The target is a heavy-metal resistance protein from *Tepidimonas taiwanensis*, and the sequence used here may be only one domain of it. The binder is a 65-residue miniprotein. No structure or ranking below was measured: all of them are the output of computational models, and whether any of these designs really binds is unknown.

Target sequence: MVNKEWLFWRTRACALLVASALVSGAQASGLPSAVADESYPIVELMPIVMKHEAELALSPEQSAALVEFRRAAMPKRLALQSEIKQVRAELRQRILDGAAPAQQQALLERWLRAEREHAEMRARCAEFLRTTLTPQQMALVQQRYVESLR

Starting design: MEKYDNLKVDPYIDSNFLLEFAYFAKDKYPEDKDFTVEKFFEKVKKHLKEGGADGVIAFLLELVK

In its modelled pose, the starting design met the target with a loop and two helices. The first helix ran along a surface where greasy target residues (M46, P47, M50, M74, L78) were mixed with basic ones (R70, R71, R77). On this helix F17, F21 and F24 supplied aromatic rings that packed around the target's M74, while E20 and D27 formed salt bridges, pairings of opposite charges, with the target's R77 and R70. L19 and Y23 packed on M50, and N16 sat against P47 with a hydrogen bond to K51. In the loop before that helix, D10 paired with R88 and Y12 reached Y40, Q81, I84, E115 and H118. The third helix closed the other side: D54 paired with K85, A53 and I57 lay against K85, and L60, L61 and V64 covered L78. Each step below mutated the best design so far, called the parent.

Step 1 made three mutations, Y12V, D27Q and I57K. In the parent, Y12 held its broad contact with the target and two hydrogen bonds, one from its backbone to Q81 and one to E115. D27 packed on V67 and paired with R70, and I57 lay on K85. The combination was predicted to destabilize the complex strongly, so the parent stayed. V12 kept only a faint touch on K85, Q27 held R70 by a hydrogen bond instead of a salt bridge, and K57 moved to L78 and S82. The whole pose shifted, and D10 lost R88. A likely contributor is charge: two of the mutations made the binder more positive where it faces basic target residues.

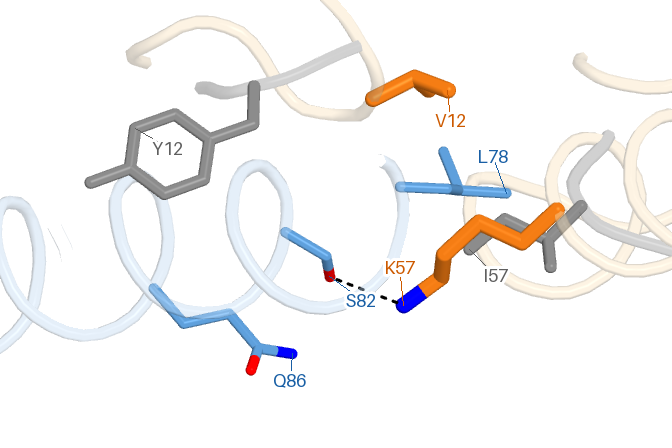
Y12V and I57K beside the target's L78, S82 and Q86, with the old side chains in gray, the new ones in orange, the target's residues in blue, and the old binder laid onto the new pose. The close-ups each come from a single predicted structure, whose polar contacts are dashed; a bond that most other predictions lack is treated as absent in the text.

Step 2 tried K8Q with D10K. K8 had no lasting contact with the target, whereas D10 packed on K85 and formed the salt bridge with R88. This pair ranked worse in the prediction, and the parent was kept. Q8 still met nothing. K10 stayed against K85 but could no longer pair with R88, and A53 came away from K85. The probable reason is that a lysine replaced an acid between two basic target residues, where like charges repel.

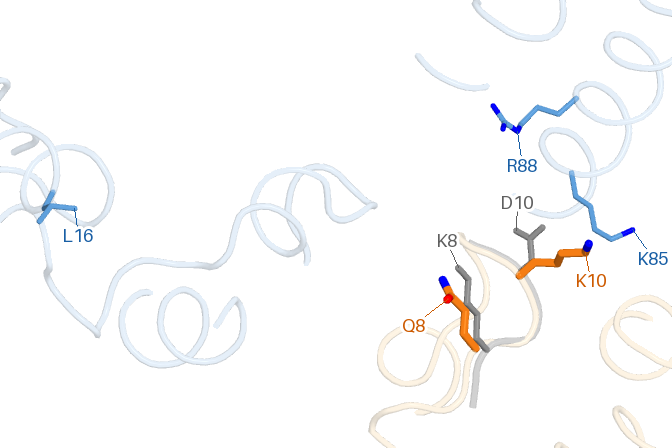
D10K and K8Q, with the target's L16, K85 and R88.

Step 3 combined P11D and F24Y. P11 only grazed the target's R88, and F24 packed on R71 and M74. The pair ranked better by the model's reckoning and became the new parent. D11 now formed a salt bridge with R88, while Y24 kept its old contacts and added P75. There were costs: D10 gave up its own bridge to R88, Y12 no longer packed on E115, and A53 left K85. An added acid beside an arginine is a reasonable explanation for the gain, though this step alone cannot divide the credit between the two mutations.

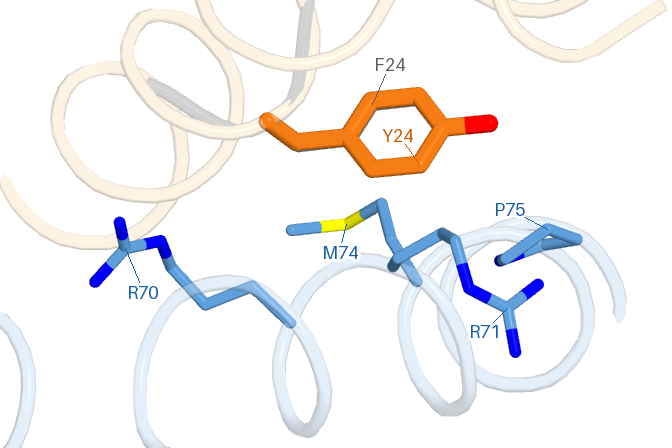
F24Y, with the target's R70, R71, M74 and P75.

Step 4 turned to the middle of the first helix with E20Q and Y23I. E20 now bridged both R77 and R122 and packed on M46, M50, R70 and M74, although it also sat near the target's E44, a like charge. Y23 packed on M50 and R70. The double mutant was expected to hurt binding badly, and the parent was retained. Q20 gained a hydrogen bond to E44 but lost both salt bridges, and I23 held M50 but not R70. Losing the negative charge that faced two arginines probably outweighed the relief near E44.

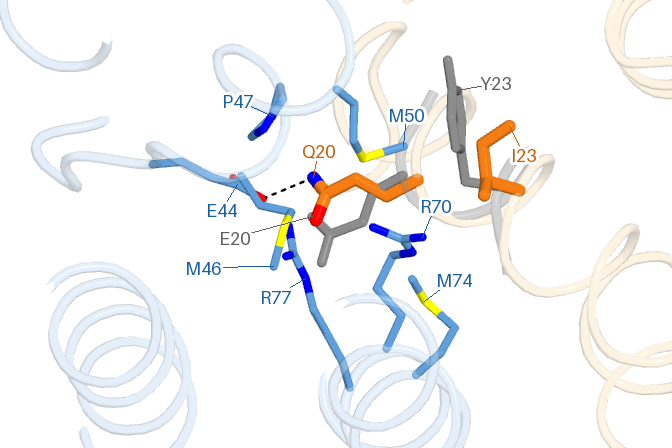
E20Q and Y23I, with the target's E44, M46, P47, M50, R70, M74 and R77.

Step 5 paired I13M with E20I. I13 made only light contact with L78 and Q81, and E20 had the arginine pairings just described. The prediction was again far worse, and the parent remained in place. The model could not place this variant reliably, so there are no trustworthy new contacts to read. Isoleucine has no charge to offer R77 or R122, which fits the result but does not prove that E20I caused it.

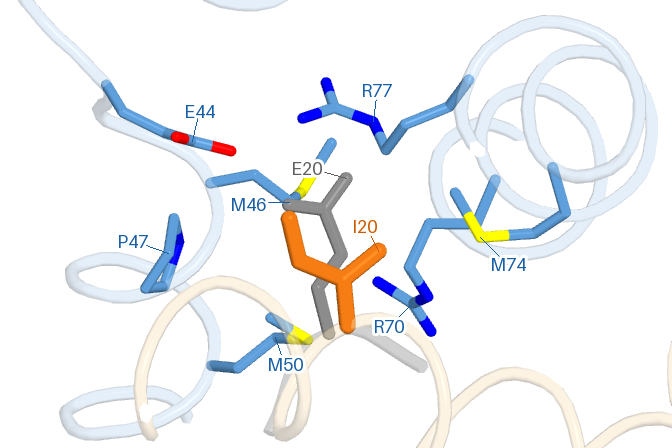
E20I, with the target's E44, M46, P47, M50, R70, M74 and R77.

Step 6 introduced K8M and L60Q. K8 was still free of the target, and L60 packed on L78 from the third helix. The result ranked worse in the computed comparison, and the parent went forward unchanged. M8 found no contact either, and Q60 still lay against L78. With the contacts nearly identical, the plausible difference is polarity: an amide is a poorer partner than leucine for a greasy side chain.

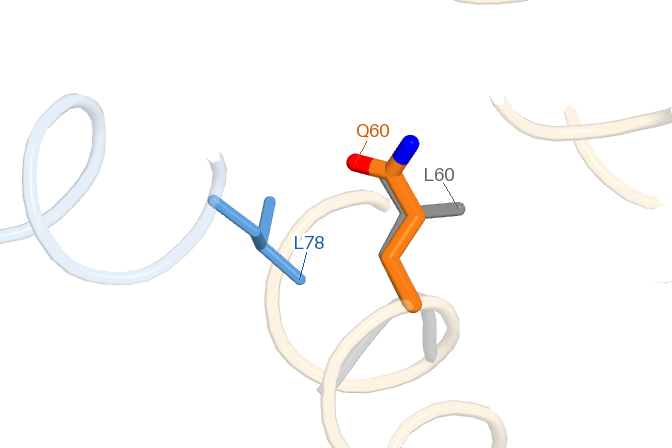
L60Q beside the target's L78, with the old binder laid onto the new pose.

Step 7 used three conservative-looking mutations, F17Y, E20D and I57L. F17 packed on M74, R77, L78 and Q81, E20 bridged R77 and R122, and I57 rested on K85. Together they were predicted to destabilize the complex by a large margin, so the parent held. Y17 gained a hydrogen bond to Q81 but lost L78. D20 kept R77 and lost R122. L57 actually spread over L78, S82 and K85, and Y12 and F21 picked up contacts as well. The shorter acid's lost pairing may have mattered, but the contacts do not fully explain so large a drop.

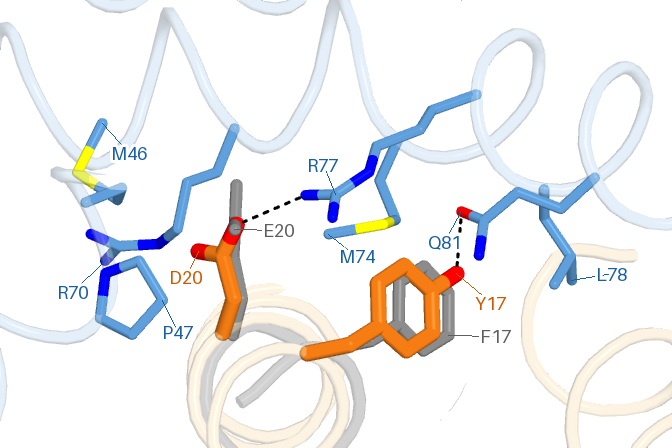
E20D and F17Y, with the target's M46, P47, R70, M74, R77, L78 and Q81.

Step 8 brought in D5E, D27L and A53M. D5 hardly met K51, D27 packed on V67 and bridged R70, and A53 made slight contact with K85. This variant ranked far worse in the model, and the parent was not replaced. No dependable pose came out, so the new side chains cannot be interpreted one by one. The clearest chemical loss was D27's negative charge opposite R70, a likely but unisolated cause.

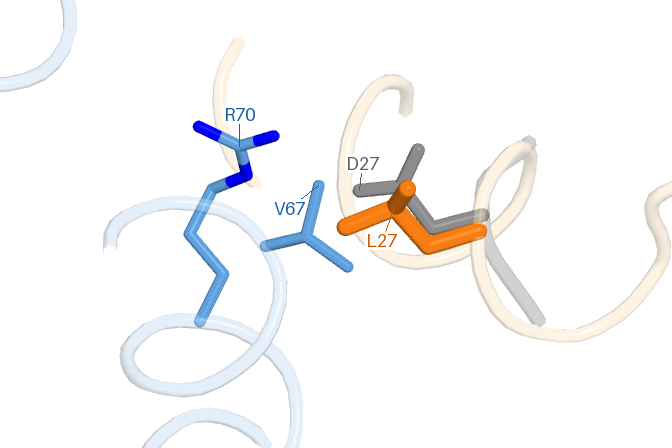
D27L, with the target's V67 and R70 and the variant laid onto the earlier design's pose.

Step 9 changed F21Y, Y24E and A53D. F21 packed on M74, Y24 covered R71, M74 and P75, and A53 remained at the edge of K85. The trio was expected to hurt binding severely, and the parent survived. On paper the new residues did well: Y21 made a hydrogen bond to the backbone of M74 and also reached L78, E24 bridged R71, and D53 packed on K85. Meanwhile F17 and E20 came off M74, and Y12 lost its backbone hydrogen bond to Q81. Perhaps polar and charged groups suited the greasy surroundings of M74 poorly. The step shows that added polar contacts need not improve a predicted ranking.

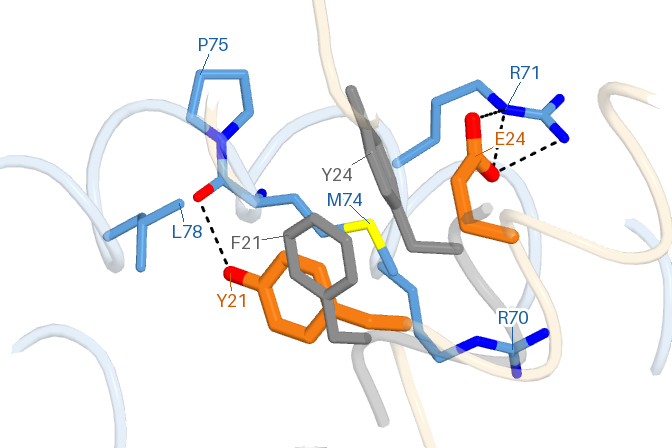
Y24E and F21Y, with the target's R70, R71, M74, P75 and L78.

Step 10 joined F17A to E20K. F17's ring lay across M74, R77, L78 and Q81, and E20 supplied the negative charge between R77 and R122. The model ranked the pair far worse, leaving the parent as it was, and gave no pose worth trusting. One mutation removed a large aromatic surface and the other set a positive charge among arginines. Either could plausibly do harm, and the step does not separate them.

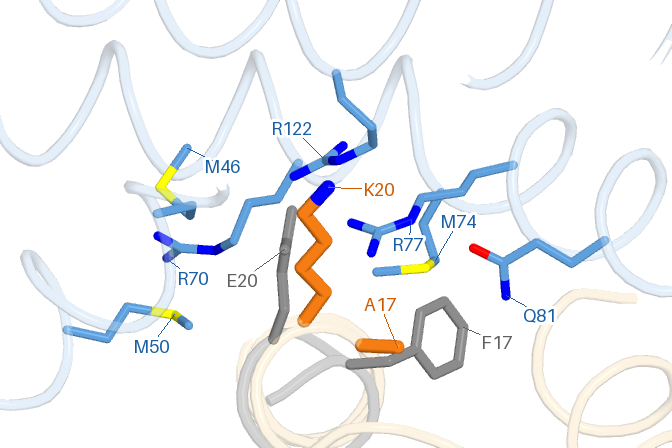
E20K and F17A, with the target's M46, M50, R70, M74, R77, Q81 and R122 and the variant laid onto the earlier design's pose.

Step 11 put E20R together with I57F. The glutamate's two salt bridges were at stake again, along with I57's packing on K85. A large predicted loss followed, and the parent was kept. Once more the variant's placement was too uncertain to yield contacts. Arginine facing R77 and R122 would be expected to repel them, the same problem lysine posed, though I57F may have contributed.

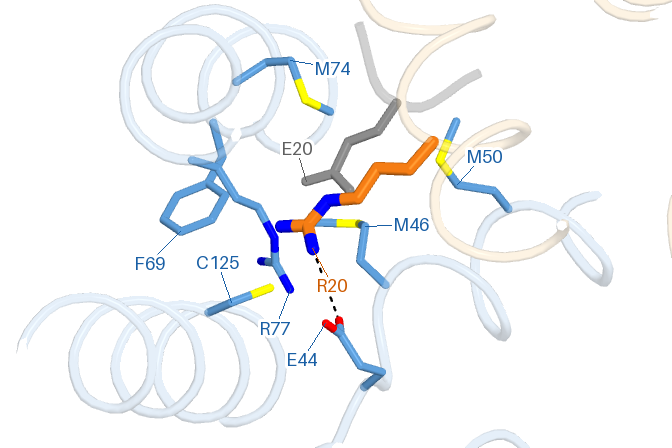
E20R, with the target's E44, M46, M50, F69, M74, R77 and C125.

Step 12 combined I13V, F21Y and Y24D. I13 brushed L78 and Q81, F21 packed on M74, and Y24 covered R71, M74 and P75. The prediction came out far worse, with no reliable pose, and the parent carried on. Y24D replaced a broad ring with a small charged group, which probably cost packing on M74 and P75, but three mutations moved at once.

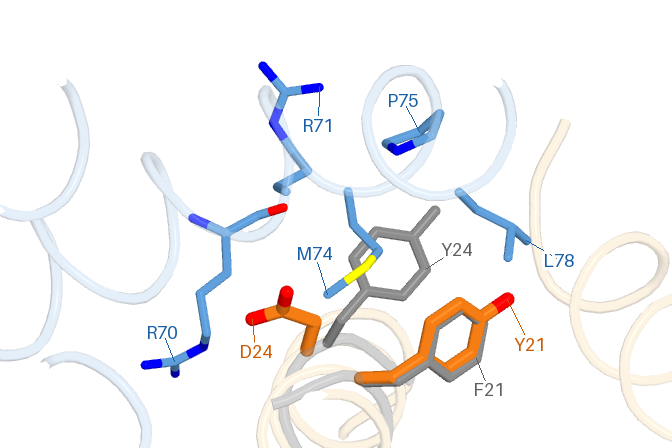
Y24D and F21Y, with the target's R70, R71, M74, P75 and L78 and the variant laid onto the earlier design's pose.

Step 13 made D5E and F21I. D5 was barely in reach of K51, and F21 packed on M74. The pair was predicted to destabilize the complex greatly, so the parent stood. E5 had no lasting contact, and I21 still packed on M74. E20 moved from M74 toward P47, and Y12 regained E115. Because D5 contributed so little, suspicion falls on F21I: isoleucine is greasy but lacks the flat aromatic face of phenylalanine.

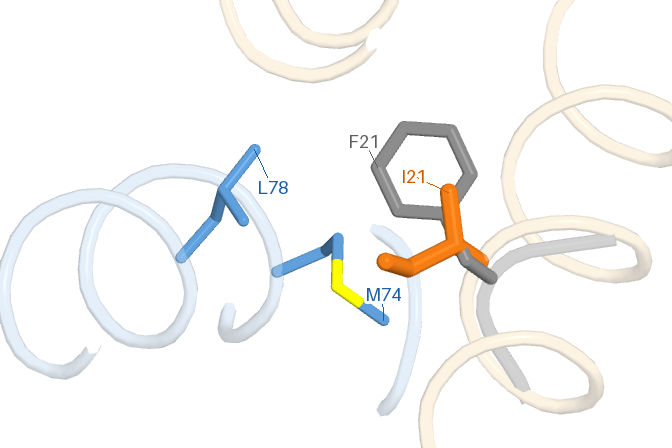
F21I, with the target's M74 and L78.

Step 14 removed two hydroxyl groups with Y23F and Y24F. Y23 packed on M50 and R70, and Y24 on R71, M74 and P75. The prediction was essentially unchanged, and the parent was not replaced. F23 kept both contacts, while F24 lost only P75. The rings seem to do most of the work at these positions, unless two small effects cancelled.

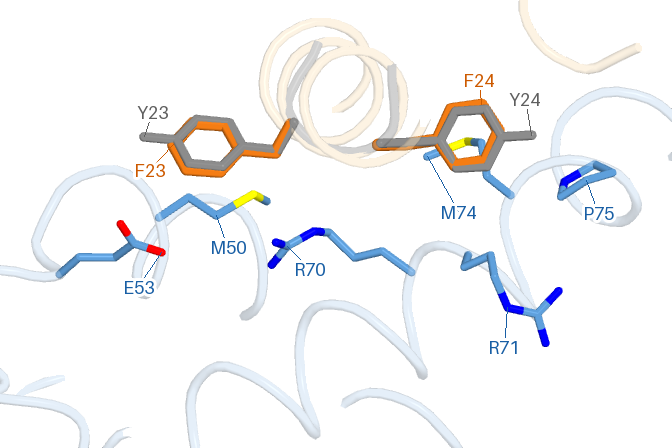
Y24F and Y23F, with the target's M50, E53, R70, R71, M74 and P75.

Step 15 introduced I13F, A53S and L60F. I13 and A53 made only marginal contact, with L78 and Q81 and with K85 respectively, and L60 packed on L78. The trio was predicted to stabilize the complex and became the new parent. F13 now packed firmly on L78 and Q81, S53 made a hydrogen bond to K85, and F60 stayed on L78. The pose shifted: Y12 regained E115, while F17 left L78 and Y24 left P75. Larger greasy surfaces near L78 plausibly helped, but the three contributions cannot be separated.

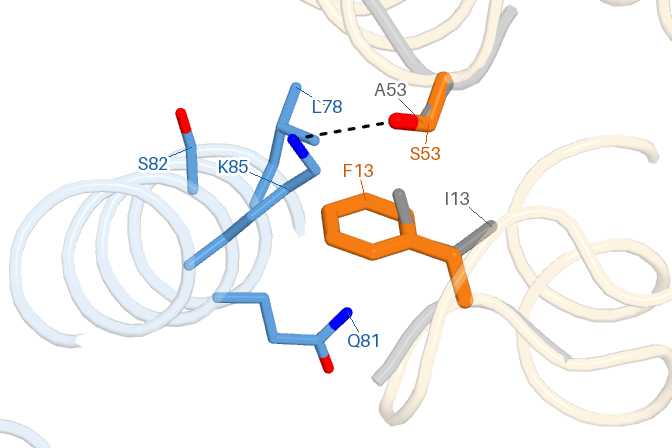
I13F and A53S, with the target's L78, Q81, S82 and K85.

Step 16 tested D10E and F21V. D10 packed on K85, and F21 on M74. The outcome was predicted to be far worse, and the parent stayed. E10 lost its hold on the target, and V21 still met M74 but with a smaller side chain. Elsewhere D11 lost its bridge to R88, and Y12 lost Q81. Valine's smaller, non-aromatic surface is a likely part of the problem, as is the disturbed acidic loop.

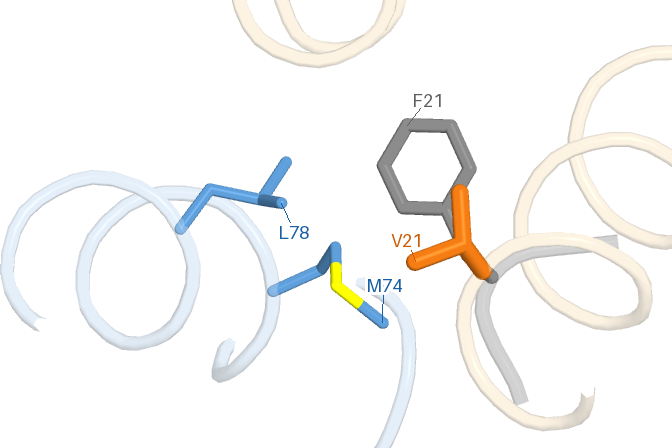
F21V, with the target's M74 and L78.

Step 17 exchanged F13L and N16F. F13 packed on L78 and Q81, while N16 packed on P47 and made a hydrogen bond to K51. This version ranked worse in the prediction, and the parent was retained. L13 barely reached Q81. F16 spread over P47, I48 and S148 but gave up the hydrogen bond, and E20 lost M50 even as it bridged R122. Extra greasy contact at position 16 did not make up for what was lost, possibly because phenylalanine cannot replace asparagine's polar contact.

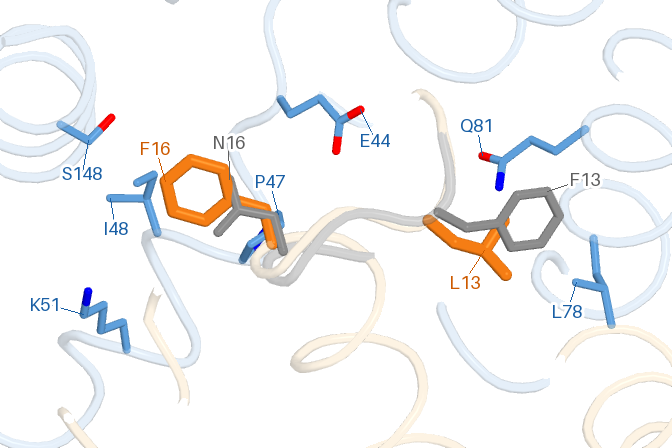
N16F and F13L, with the target's E44, P47, I48, K51, L78, Q81 and S148.

Step 18 made Y12G and F13I, the second restoring the starting residue. Y12 packed on Q81, I84, E115 and H118 and made hydrogen bonds to Q81, through its backbone, and to E115. F13 packed on L78 and Q81. The double mutant ranked better in the model and became the parent. G12 scarcely met Q81, and I13 kept Q81 but not L78. In the shifted pose, N16 made a hydrogen bond to E44, F17 returned to L78, and E20 bridged R122. The direct losses at 12 and 13 do not explain the gain; the improved contacts along the helix may.

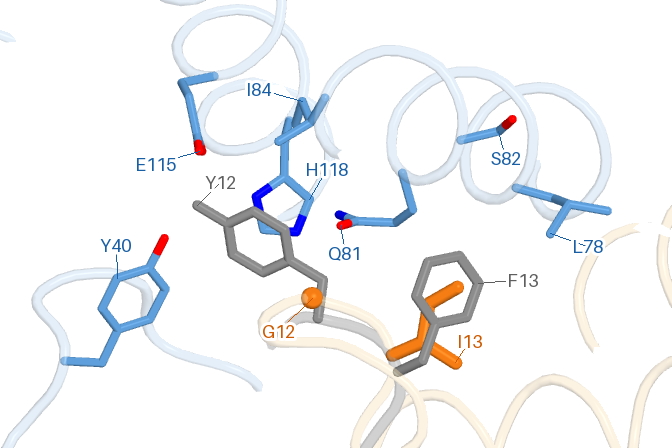
Y12G and F13I, with the target's Y40, L78, Q81, S82, I84, E115 and H118.

Step 19 tried E20I and F21W. E20 packed on M46, P47 and M50 and bridged R77 and R122, while F21 packed on M74. The pair was expected to hurt binding strongly, and the parent was unchanged. The model offered no trustworthy pose. Loss of the glutamate's charge is a likely factor, while tryptophan's greater bulk may also have fitted poorly.

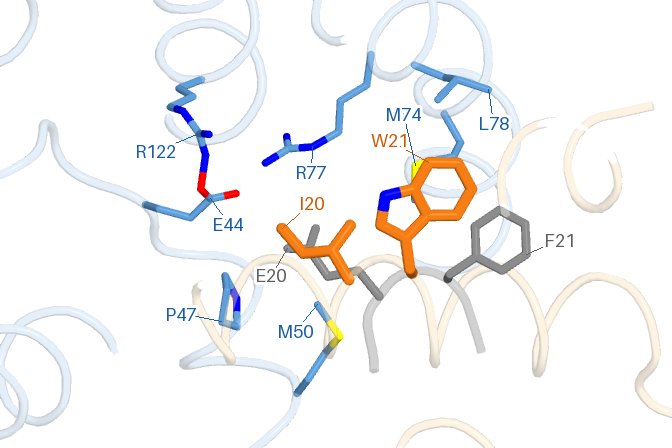
E20I and F21W, with the target's E44, P47, M50, M74, R77, L78 and R122.

The overall best was therefore the design from step 18, which ranked far better than the start in the predictions. It differs by P11D, Y12G, F24Y, A53S and L60F.

Final design: MEKYDNLKVDDGIDSNFLLEFAYYAKDKYPEDKDFTVEKFFEKVKKHLKEGGSDGVIAFFLELVK

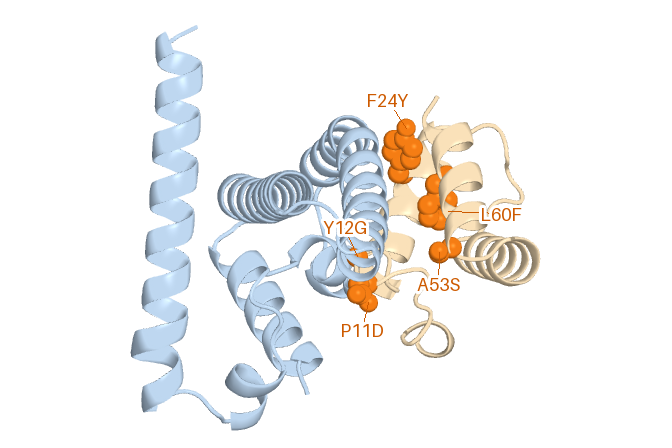
The whole final complex, with the target in pale blue, the binder in pale orange, and the side chains that differ from the start as orange spheres.

What the predictions favor is a binder that matches this target's mixture of greasy and basic patches. In the first helix, position 20 appears to want a glutamate for R77 and R122: neutral, positive and shorter acidic replacements all appeared in much worse variants, though always beside other mutations. Position 27 likewise favors aspartate opposite R70. Positions 17 and 21 favor phenylalanine against M74, and every substitute tried there came with a large predicted loss, again in company. Positions 23 and 24 favor an aromatic ring, with tyrosine and phenylalanine about equal, while acids at 24 fared badly in combinations.

In the loop, acids at 10 and 11 suit K85 and R88; lysine at 10 is best avoided, and even glutamate there came with a loss. Asparagine at 16 looks safer than phenylalanine. Glycine at 12 was accepted alongside I13, but position 13 itself gave no clean rule. On the third helix, position 60 favors a greasy residue over L78 rather than glutamine, serine at 53 can serve K85, and I57 is best left alone, since its replacements appeared only in much worse combinations. Above all, the predictions advise against putting positive charge near the target's arginines and lysines, and against judging a mutation by its new contacts alone.